Client: The target is ribosomal protein S7 from Pelagomonadales: MVTKVSNKKLLELLTLSLTKKGNKHVAELIVSDLFLVLRKQYKVFPYTTLHQAVDKVKPLTGFRNVKLRGSSYKIPFFLEEDQQLKMALSWLVSSAKKSKSKISTSLAKELIQASTGQGDLIKKRNEIHKYANQNKVFAHYRWF

The starting minibinder is: SKIDELEDKVDELLEIVMYILFDIAEIKAKARGEKPTKKEDKEILKLEKKMSKDLYKIVEEIVNQ

This is the structural model for those sequences.
């Protein structure tokens, strides 16, 4: 049974994903601006939206390259919840940075898309799971 | 944790309060033929930070009795 992540933990991970060179203050300002955009422009509840977006984007598996007798294989393995959240937030932040717009505005758009089950990150997650299911025999783990 | 769960409920309550406050600011600004100012937005955000800090403190004090 998976325990729901607290707002405090999720906000901490988001802030870390936005932190450059240990300057947490700037990342906190970006988060504040992000919440303002979500409240005013999109008229949504920020914590609720953040949870929904992350839950839909987060992958259950990661991969590790393993060499066996000269061949290289990408071996799927289940991720811990903390790793799933970090990866989802990393993807959301990285995708938002591709835009020329202000990071807070771009990230709000990414969160809204993801929370409704839309966008390239949902497709990326689904492709990862499809590949992992096709290759689960190498992982020695039961996979869903 | 139990404290984290209760503080999340405070956040849920405050999300509703904040939605109302920003909506009121928008209604009042529209009556003036304007958009809400950044100063108004900043004051509302300041109030949220104060309310959440005070409510989290109360929750933590009660749980730790």
């Amino acid at each position: 049974m998976v325990t729901k992540v607290s707002n405090k933990k999720l906000l901490e991970l988001l802030t870390l994903s936005l932190t450059k060179k240990g300057n947490k203050h700037v990342a906190e300002l970006i988060v504040s601006d992000l919440f303002l955009v979500l409240r005013k422009q999109y008229k949504v509840f920020p914590y609720t939206t953040l949870h929904q977006a992350v839950d839909k984007v987060k992958p259950l598996t990661g991969f590790r390259n393993v060499k066996l007798r000269g061949s290289s294989y990408k071996i799927p393995f289940f991720l811990e919840e903390d790793q799933q959240l970090k990866m989802a937030l990393s993807w959301l932040v990285s995708s938002a940075k591709k835009s020329k717009s202000k990071i807070s505005t771009s990230l709000a758009k990414e969160l809204i898309q993801a929370s409704t089950g839309q966008g390239d990150l949902i497709k990326k997650r689904n492709e990862i799971h499809k590949y992992a299911n096709q290759n689960k025999v190498f992982a020695h783990y039961r996979w869903f | 944790s139990k404290i984290d769960e209760l503080e999340d409920k405070v956040d849920e309550l405050l999300e509703i309060v904040m939605y109302i406050l920003f909506d009121i600011a928008e209604i009042k600004a529209k009556a003036r033929g304007e958009k809400p100012t950044k100063k108004e937005d900043k004051e509302i955000l300041k109030l949220e930070k104060k309310m959440s800090k005070d409510l989290y403190k109360i929750v933590e004090e009660i749980v730790n009795q």

Consultant: Every structure and binding outcome here is a prediction from modeled complexes, not a measurement.

Client: The first mutant makes K38E and S52K in the binder's second helix, where neither residue steadily touches the target. How does predicted affinity change?

Consultant: It rises, and this becomes the working design. E38 makes no steady contact, but K52 hydrogen-bonds to the target's Y47, plausibly because lysine reaches farther than serine. The binder's E15 trades its contacts with target Y47 and its hydrogen bond to T48 for a salt bridge with R39, so the gain may have several sources.

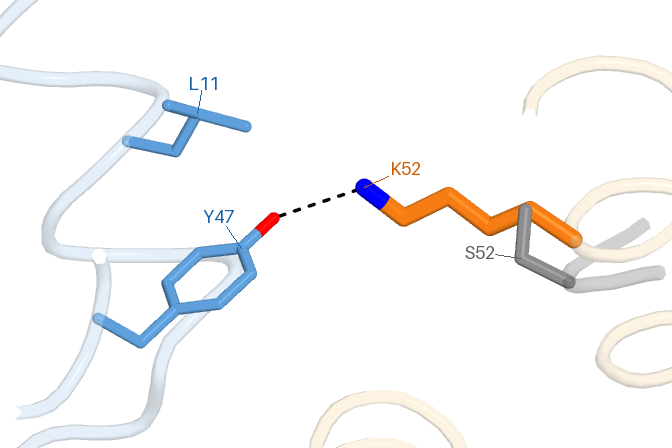
S52K beside target L11 and Y47, with the old side chain gray, the new one orange and target residues blue. Only one of the repeated predictions is pictured each time, with dashes for its possible hydrogen bonds; the text follows the consensus of the predictions, so the two can differ.

Client: Next come D11N, M18I and E26R. D11 hydrogen-bonds to target N7 and rests against Y47, M18 lies against target R39, and E26 has no regular partner. Does the binder hold on more or less avidly?

Consultant: Much less avidly, the prediction says, with no reliable bound arrangement. Removing two acidic residues and adding arginine may suit this lysine- and arginine-bearing surface poorly, but no single edit can be blamed.

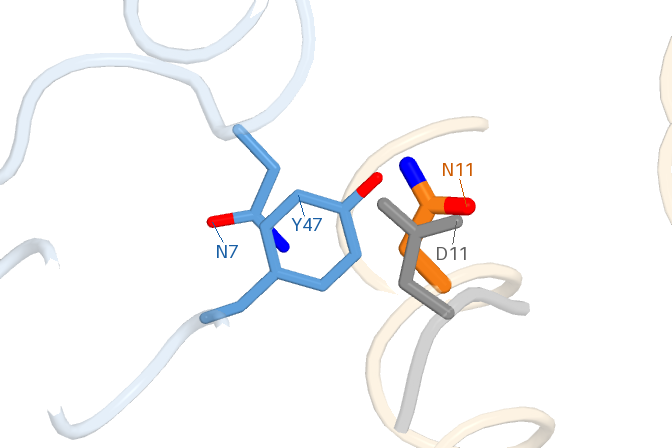
D11N with target N7 and Y47.

Client: D23 has no steady contact, while D41 lies against target L36 and K40 and forms a salt bridge with the latter. Do D23R and D41Y make the binder stick better?

Consultant: Yes, predicted binding improves, and both edits join the working design. R23 hydrogen-bonds to the backbone of target R39 and lies along K43, despite their like charges. Y41 gives up the salt bridge but still covers L36 and K40, where a ring suits the greasy leucine and the lysine's hydrocarbon stem. The binder's E15 also returns from target R39 to Y47 and T48. Either edit could be responsible.

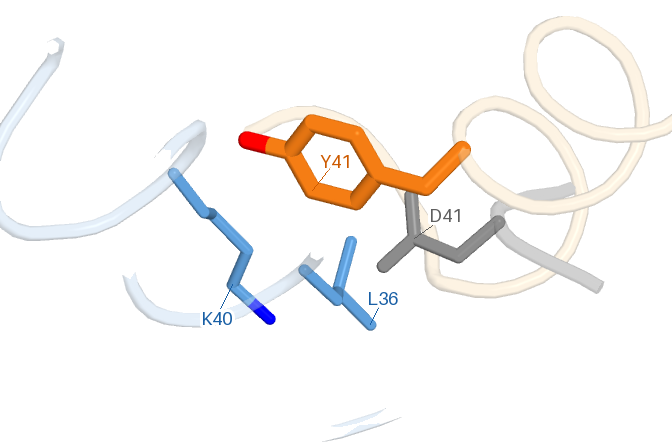
D41Y with target L36 and K40.

Client: Consider D11S, I16S and F22Y. D11 meets target N7 and Y47, I16 touches F45, and F22 sits against L36, R39 and K40. Might this mutant bind more poorly?

Consultant: Yes, far poorer binding is expected, and the model finds no convincing placement. The serines shorten two contacting side chains, and tyrosine adds a hydroxyl at a largely nonpolar contact. Any of these could hurt.

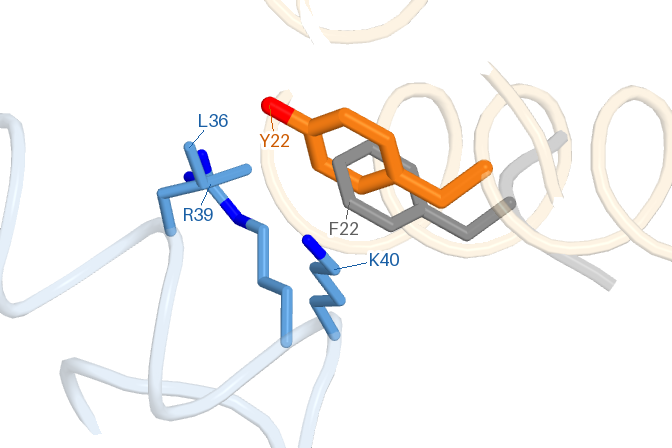
F22Y with target L36, R39 and K40.

Client: E38 now forms a salt bridge with target K40, L45 only grazes L36 and R39, and D54 has no steady contact. Is the mutant with E38L, L45E and D54A predicted to be the better binder?

Consultant: Yes, predicted better, so all three are carried forward. E45 lies against target L36 and pairs with R39, while L38 just brushes L36 and A54 stays clear. Salt bridges from the binder's E26 to target K43 and from its E48 to R39 disappear. Glutamate at 45 seems a good match for a leucine beside an arginine, though its share is not isolated.

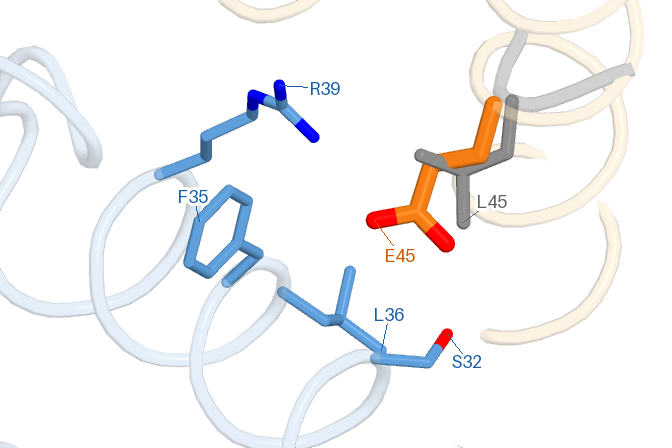
L45E with target S32, F35, L36 and R39.

Client: D4 rests on target S6, and K52 hydrogen-bonds to Y47. Do D4V and K52E cost us anything?

Consultant: Yes, some predicted binding is lost, so the working design stands. V4 and E52 only skim those partners. The binder's D8 gains a hydrogen bond to target N7, which apparently cannot make up for loosening both contacts.

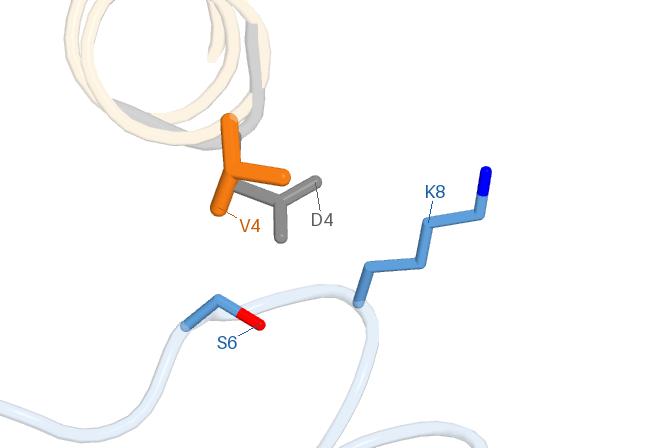
D4V with target S6 and K8.

Client: Take D4T and F22G. D4 touches target S6, and F22 lies across L36, R39 and K40. What happens to predicted affinity?

Consultant: It falls sharply. T4 hardly reaches S6, and G22 makes no steady contact. The binder's R23 also loses its backbone hydrogen bond, and its Y41 leaves target L36, although E26 and E48 regain their salt bridges. Removing the ring probably hollows out the interface, and glycine can destabilize a helix, but D4T may contribute too.

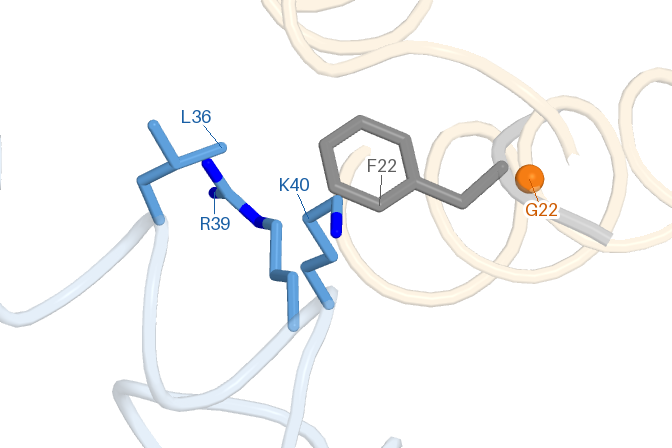
F22G with target L36, R39 and K40.

Client: E26 now only brushes target K40 and K43, while Y41 covers L36 and K40. After E26L and Y41L, is binding more or less avid?

Consultant: Far less avid in the prediction, which yields no dependable complex. Leucine may cover less than tyrosine does, and E26 may supply useful charge even with little direct contact.

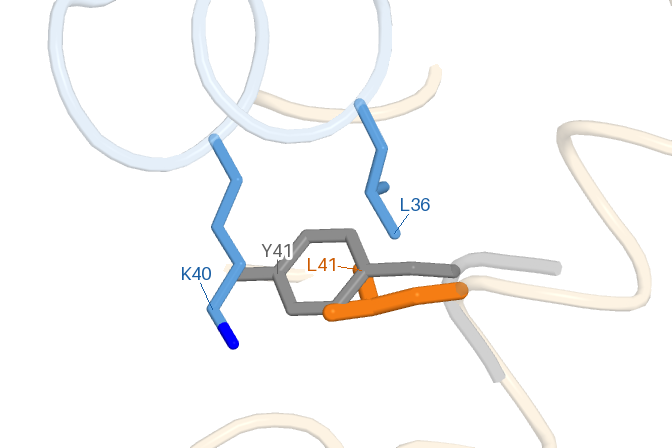
Y41L near target L36 and K40, with the mutant overlaid on the working design's pose.

Client: D11 engages target N7 and Y47, and R23 meets the R39 backbone and K43. Do D11N and R23E help the binder stick?

Consultant: No, predicted binding is much worse, without a trustworthy pose. Glutamate looks attractive beside target K43, but its side chain cannot donate arginine's backbone hydrogen bond. D11N also appears in an earlier mutant that fares badly, so it may instead be the cause.

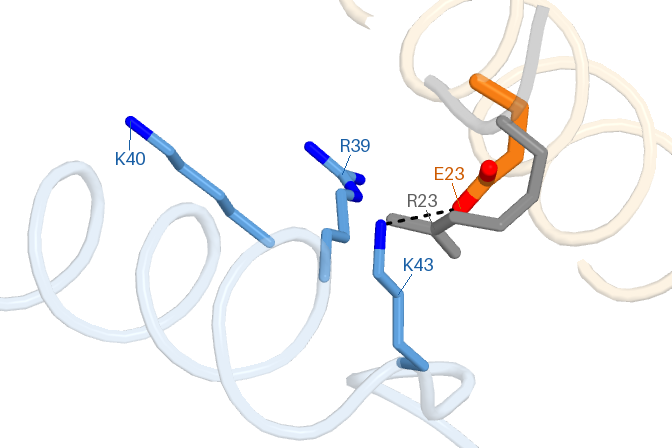
R23E with target R39, K40 and K43.

Client: Now D11L, F22M and Y41N. D11 contacts target N7 and Y47, both rings press on L36 and K40, and F22 also meets R39. Should we expect poorer binding?

Consultant: Yes, much poorer binding is expected, and the binder has no clear position. Leucine cannot form D11's side-chain hydrogen bond, and both aromatic rings go at once, so several losses probably combine.

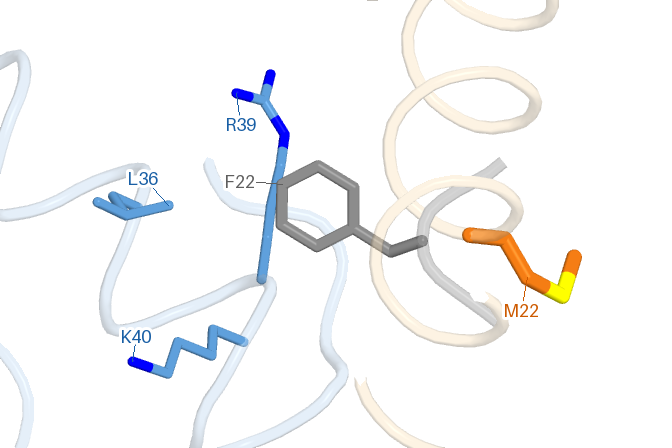
F22M near target L36, R39 and K40, with the mutant overlaid on the working design's pose.

Client: E15 lies against target F45, P46 and Y47, hydrogen-bonding to the Y47 and T48 backbone and to the T48 side chain. Y19 rests on target K43 and F45. Is the E15L, Y19R mutant predicted to bind better?

Consultant: No, predicted far worse. The binder moves to another site, with L15 against target residues including L60, F78 and H129, and R19 forming a salt bridge with E80. Those contacts belong to a different pose and are no sign of progress. Leucine cannot accept the hydrogen bonds that likely anchor the original one.

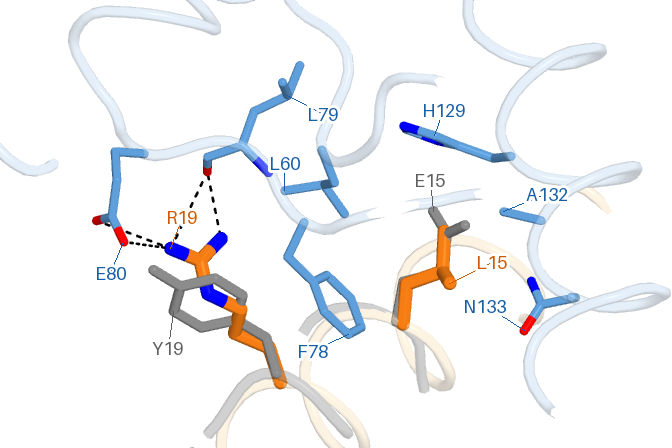
E15L and Y19R near target L60, F78, L79, E80, H129, A132 and N133, with the previous binder overlaid on the mutant's pose.

Client: Y19 touches target K43 and F45, and R23 touches K43 and the R39 backbone. Is there a cost to Y19S and R23F?

Consultant: Yes, predicted binding drops. S19 scarcely reaches F45, F23 finds no steady partner, and the binder's E15 loses its hydrogen bond to the target's T48 backbone. The binder's E26 pairs with K43, but that apparently does not replace the ring's packing and the arginine's hydrogen bond.

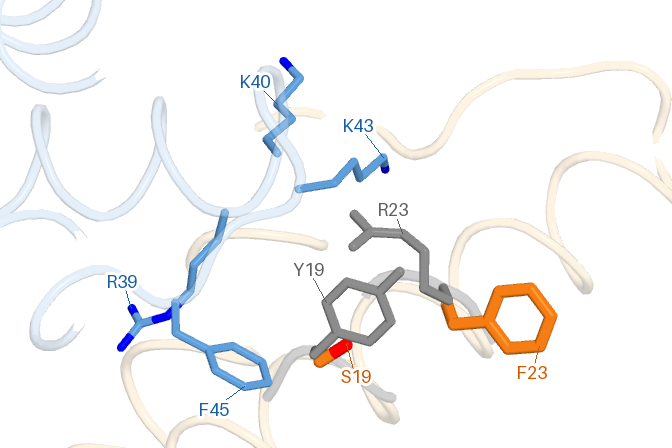
R23F and Y19S with target R39, K40, K43 and F45.

Client: D8 lies against target S6 and N7 and hydrogen-bonds to the N7 backbone. E15 engages target F45 through T48, and I16 touches F45. How does predicted affinity respond to D8Q, E15W and I16L?

Consultant: It falls steeply, and no credible pose emerges. Tryptophan is bulky and cannot accept hydrogen bonds as a carboxylate does, which makes E15W a plausible cause, though both other edits also alter contacts.

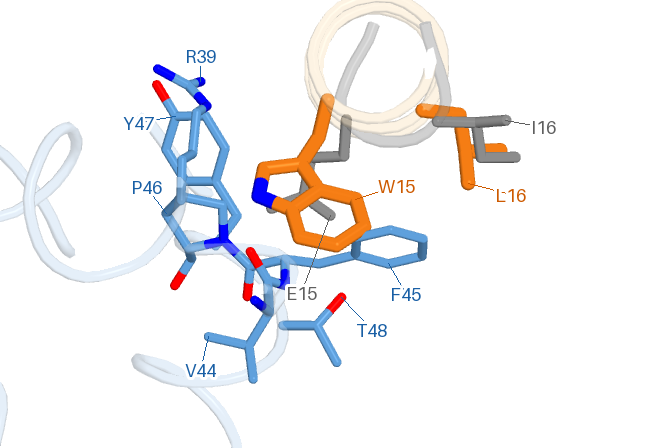
E15W and I16L near target R39, V44, F45, P46, Y47 and T48, with the mutant overlaid on the working design's pose.

Client: What about D8H and E15A, where D8 holds the target's N7 backbone and E15 holds Y47 and T48? More avid or less?

Consultant: Much less avid, by prediction, with the binder's position uncertain. Alanine adds no bulk, so crowding at 15 cannot explain this result. The loss of backbone-binding carboxylates fits both this mutant and the previous one.

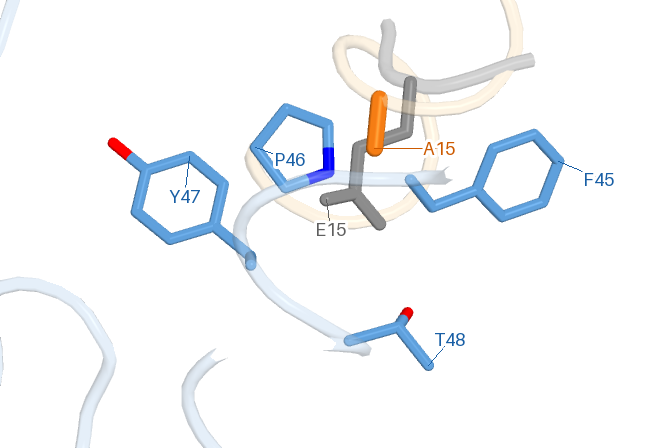
E15A near target F45, P46, Y47 and T48, with the mutant overlaid on the working design's pose.

Client: Y41 covers target L36 and K40, while E45 touches L36 and pairs with R39. Do Y41D and E45Q make the binder stick better?

Consultant: No, they worsen predicted binding. D41 keeps both neighbors and restores the K40 salt bridge. Q45 still touches L36 and hydrogen-bonds to target S32, while the binder's E48 takes over R39. These contacts look respectable and do not readily explain the drop, though the ring or the charge at 45 may be worth more.

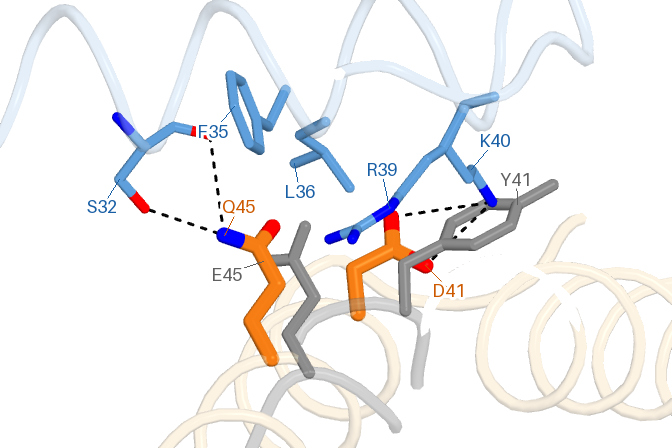
E45Q and Y41D with target S32, F35, L36, R39 and K40.

Client: I3 has no steady contact, Y19 rests on target K43 and F45, and L38 grazes L36. Might I3K, Y19D and L38E weaken binding?

Consultant: Yes, a large loss is expected, with no well-defined complex. Glutamate at 38 is tolerated in earlier working designs, so suspicion falls more on Y19D, which puts a small charged group against the target's F45 ring. An effect of I3K remains possible.

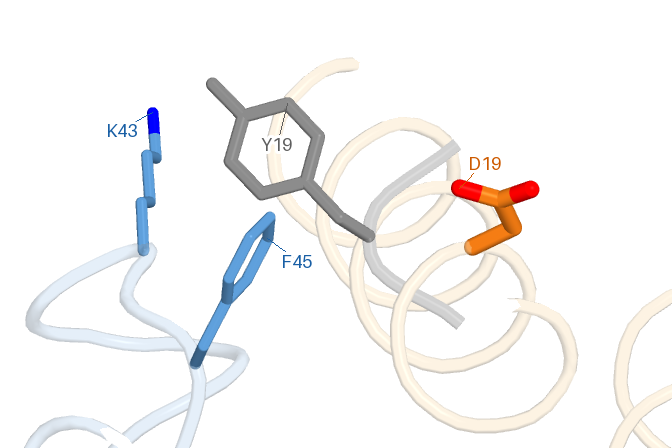
Y19D near target K43 and F45, with the mutant overlaid on the working design's pose.

Client: D11 meets target N7 and Y47, and E26 lightly touches K40 and K43. Is the D11Q, E26K mutant predicted to be better?

Consultant: No, predicted far worse, and no reliable pose appears. Glutamine drops the charge at 11, and lysine brings positive charge toward two target lysines. Every mutant replacing D11 fares badly, although each carries other edits too.

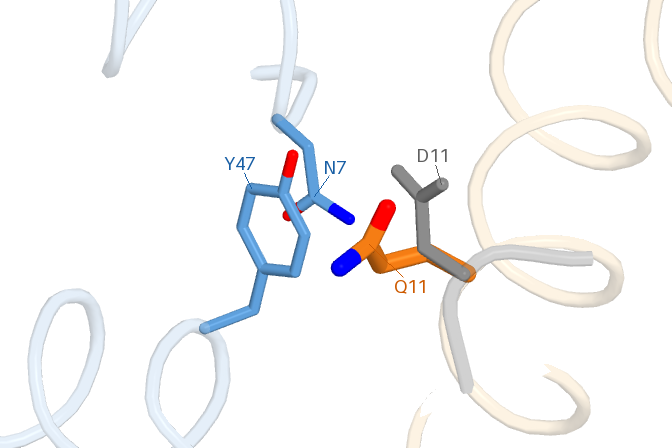
D11Q near target N7 and Y47, with the mutant overlaid on the working design's pose.

Client: D8 contacts target S6 and N7, R23 contacts R39 and K43, and L38 brushes L36. Do D8E, R23A and L38A cost any binding?

Consultant: Yes, the predicted cost is large. E8 keeps its contacts and adds a hydrogen bond to N7, but the binder's D4 leaves target S6, and neither alanine makes steady contact. Although the binder's E26 pairs with target K43, losing R23 is a likely contributor, as in the other mutants that replace it.

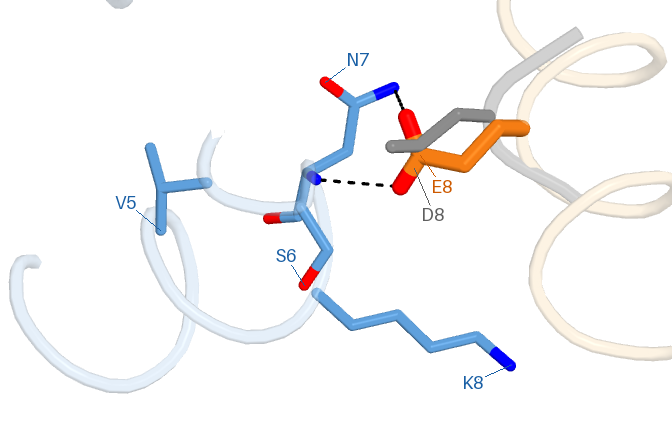
D8E with target V5, S6, N7 and K8.

Client: I16 lies against target F45, and K52 hydrogen-bonds to Y47. Describe the change in predicted affinity from I16L and K52P.

Consultant: It falls a long way. L16 only skims F45 and P52 has no steady contact, though the binder's E26 and E48 regain their salt bridges. Proline removes the hydrogen bond and probably distorts the second helix, while leucine's different branching may fit F45 less well.

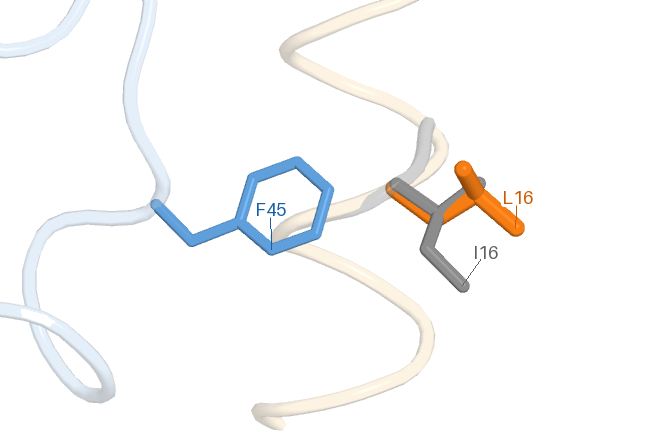
I16L with target F45.

Client: Which design comes out best overall?

Consultant: The working design with D23R, K38L, D41Y, L45E, S52K and D54A relative to the start. It is predicted to bind far better than the starting design, with a confidently modeled interface.

Its sequence is: SKIDELEDKVDELLEIVMYILFRIAEIKAKARGEKPTLKEYKEIEKLEKKMKKALYKIVEEIVNQ

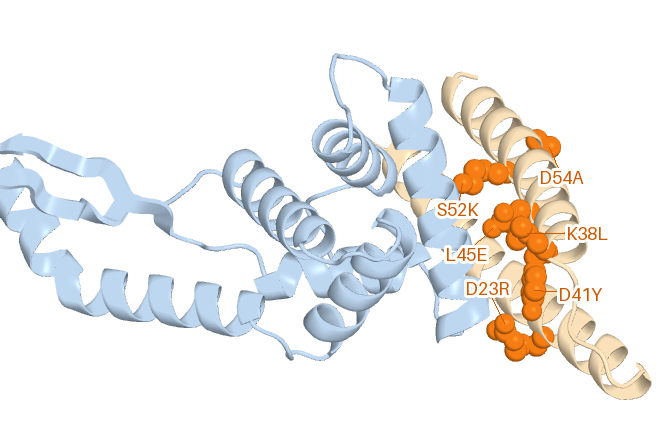
The final complex, with the target pale blue, the binder pale orange and side chains that differ from the start as orange spheres.

Client: What does this target want from a binder?

Consultant: The predictions favor acidic residues along the first helix: D8 and D11 at target N7, and E15 at Y47 and T48, with D4 beside S6. They favor nonpolar surface next to these, with I16 and Y19 on target F45, M18 on R39, and the F22 and Y41 rings over L36 and K40. Long charged side chains complete the interface, with R23 reaching the target's R39 backbone, E45 pairing with R39 itself, and K52 reaching Y47.

They disfavor removing the first helix's carboxylates, shrinking the aromatic residues, replacing R23, and putting glycine or proline into the helices. Making position 26 positive also looks unpromising, and an extra salt bridge does not reliably repay lost packing or backbone hydrogen bonds. Because every mutant combines edits, each of these preferences remains an inference.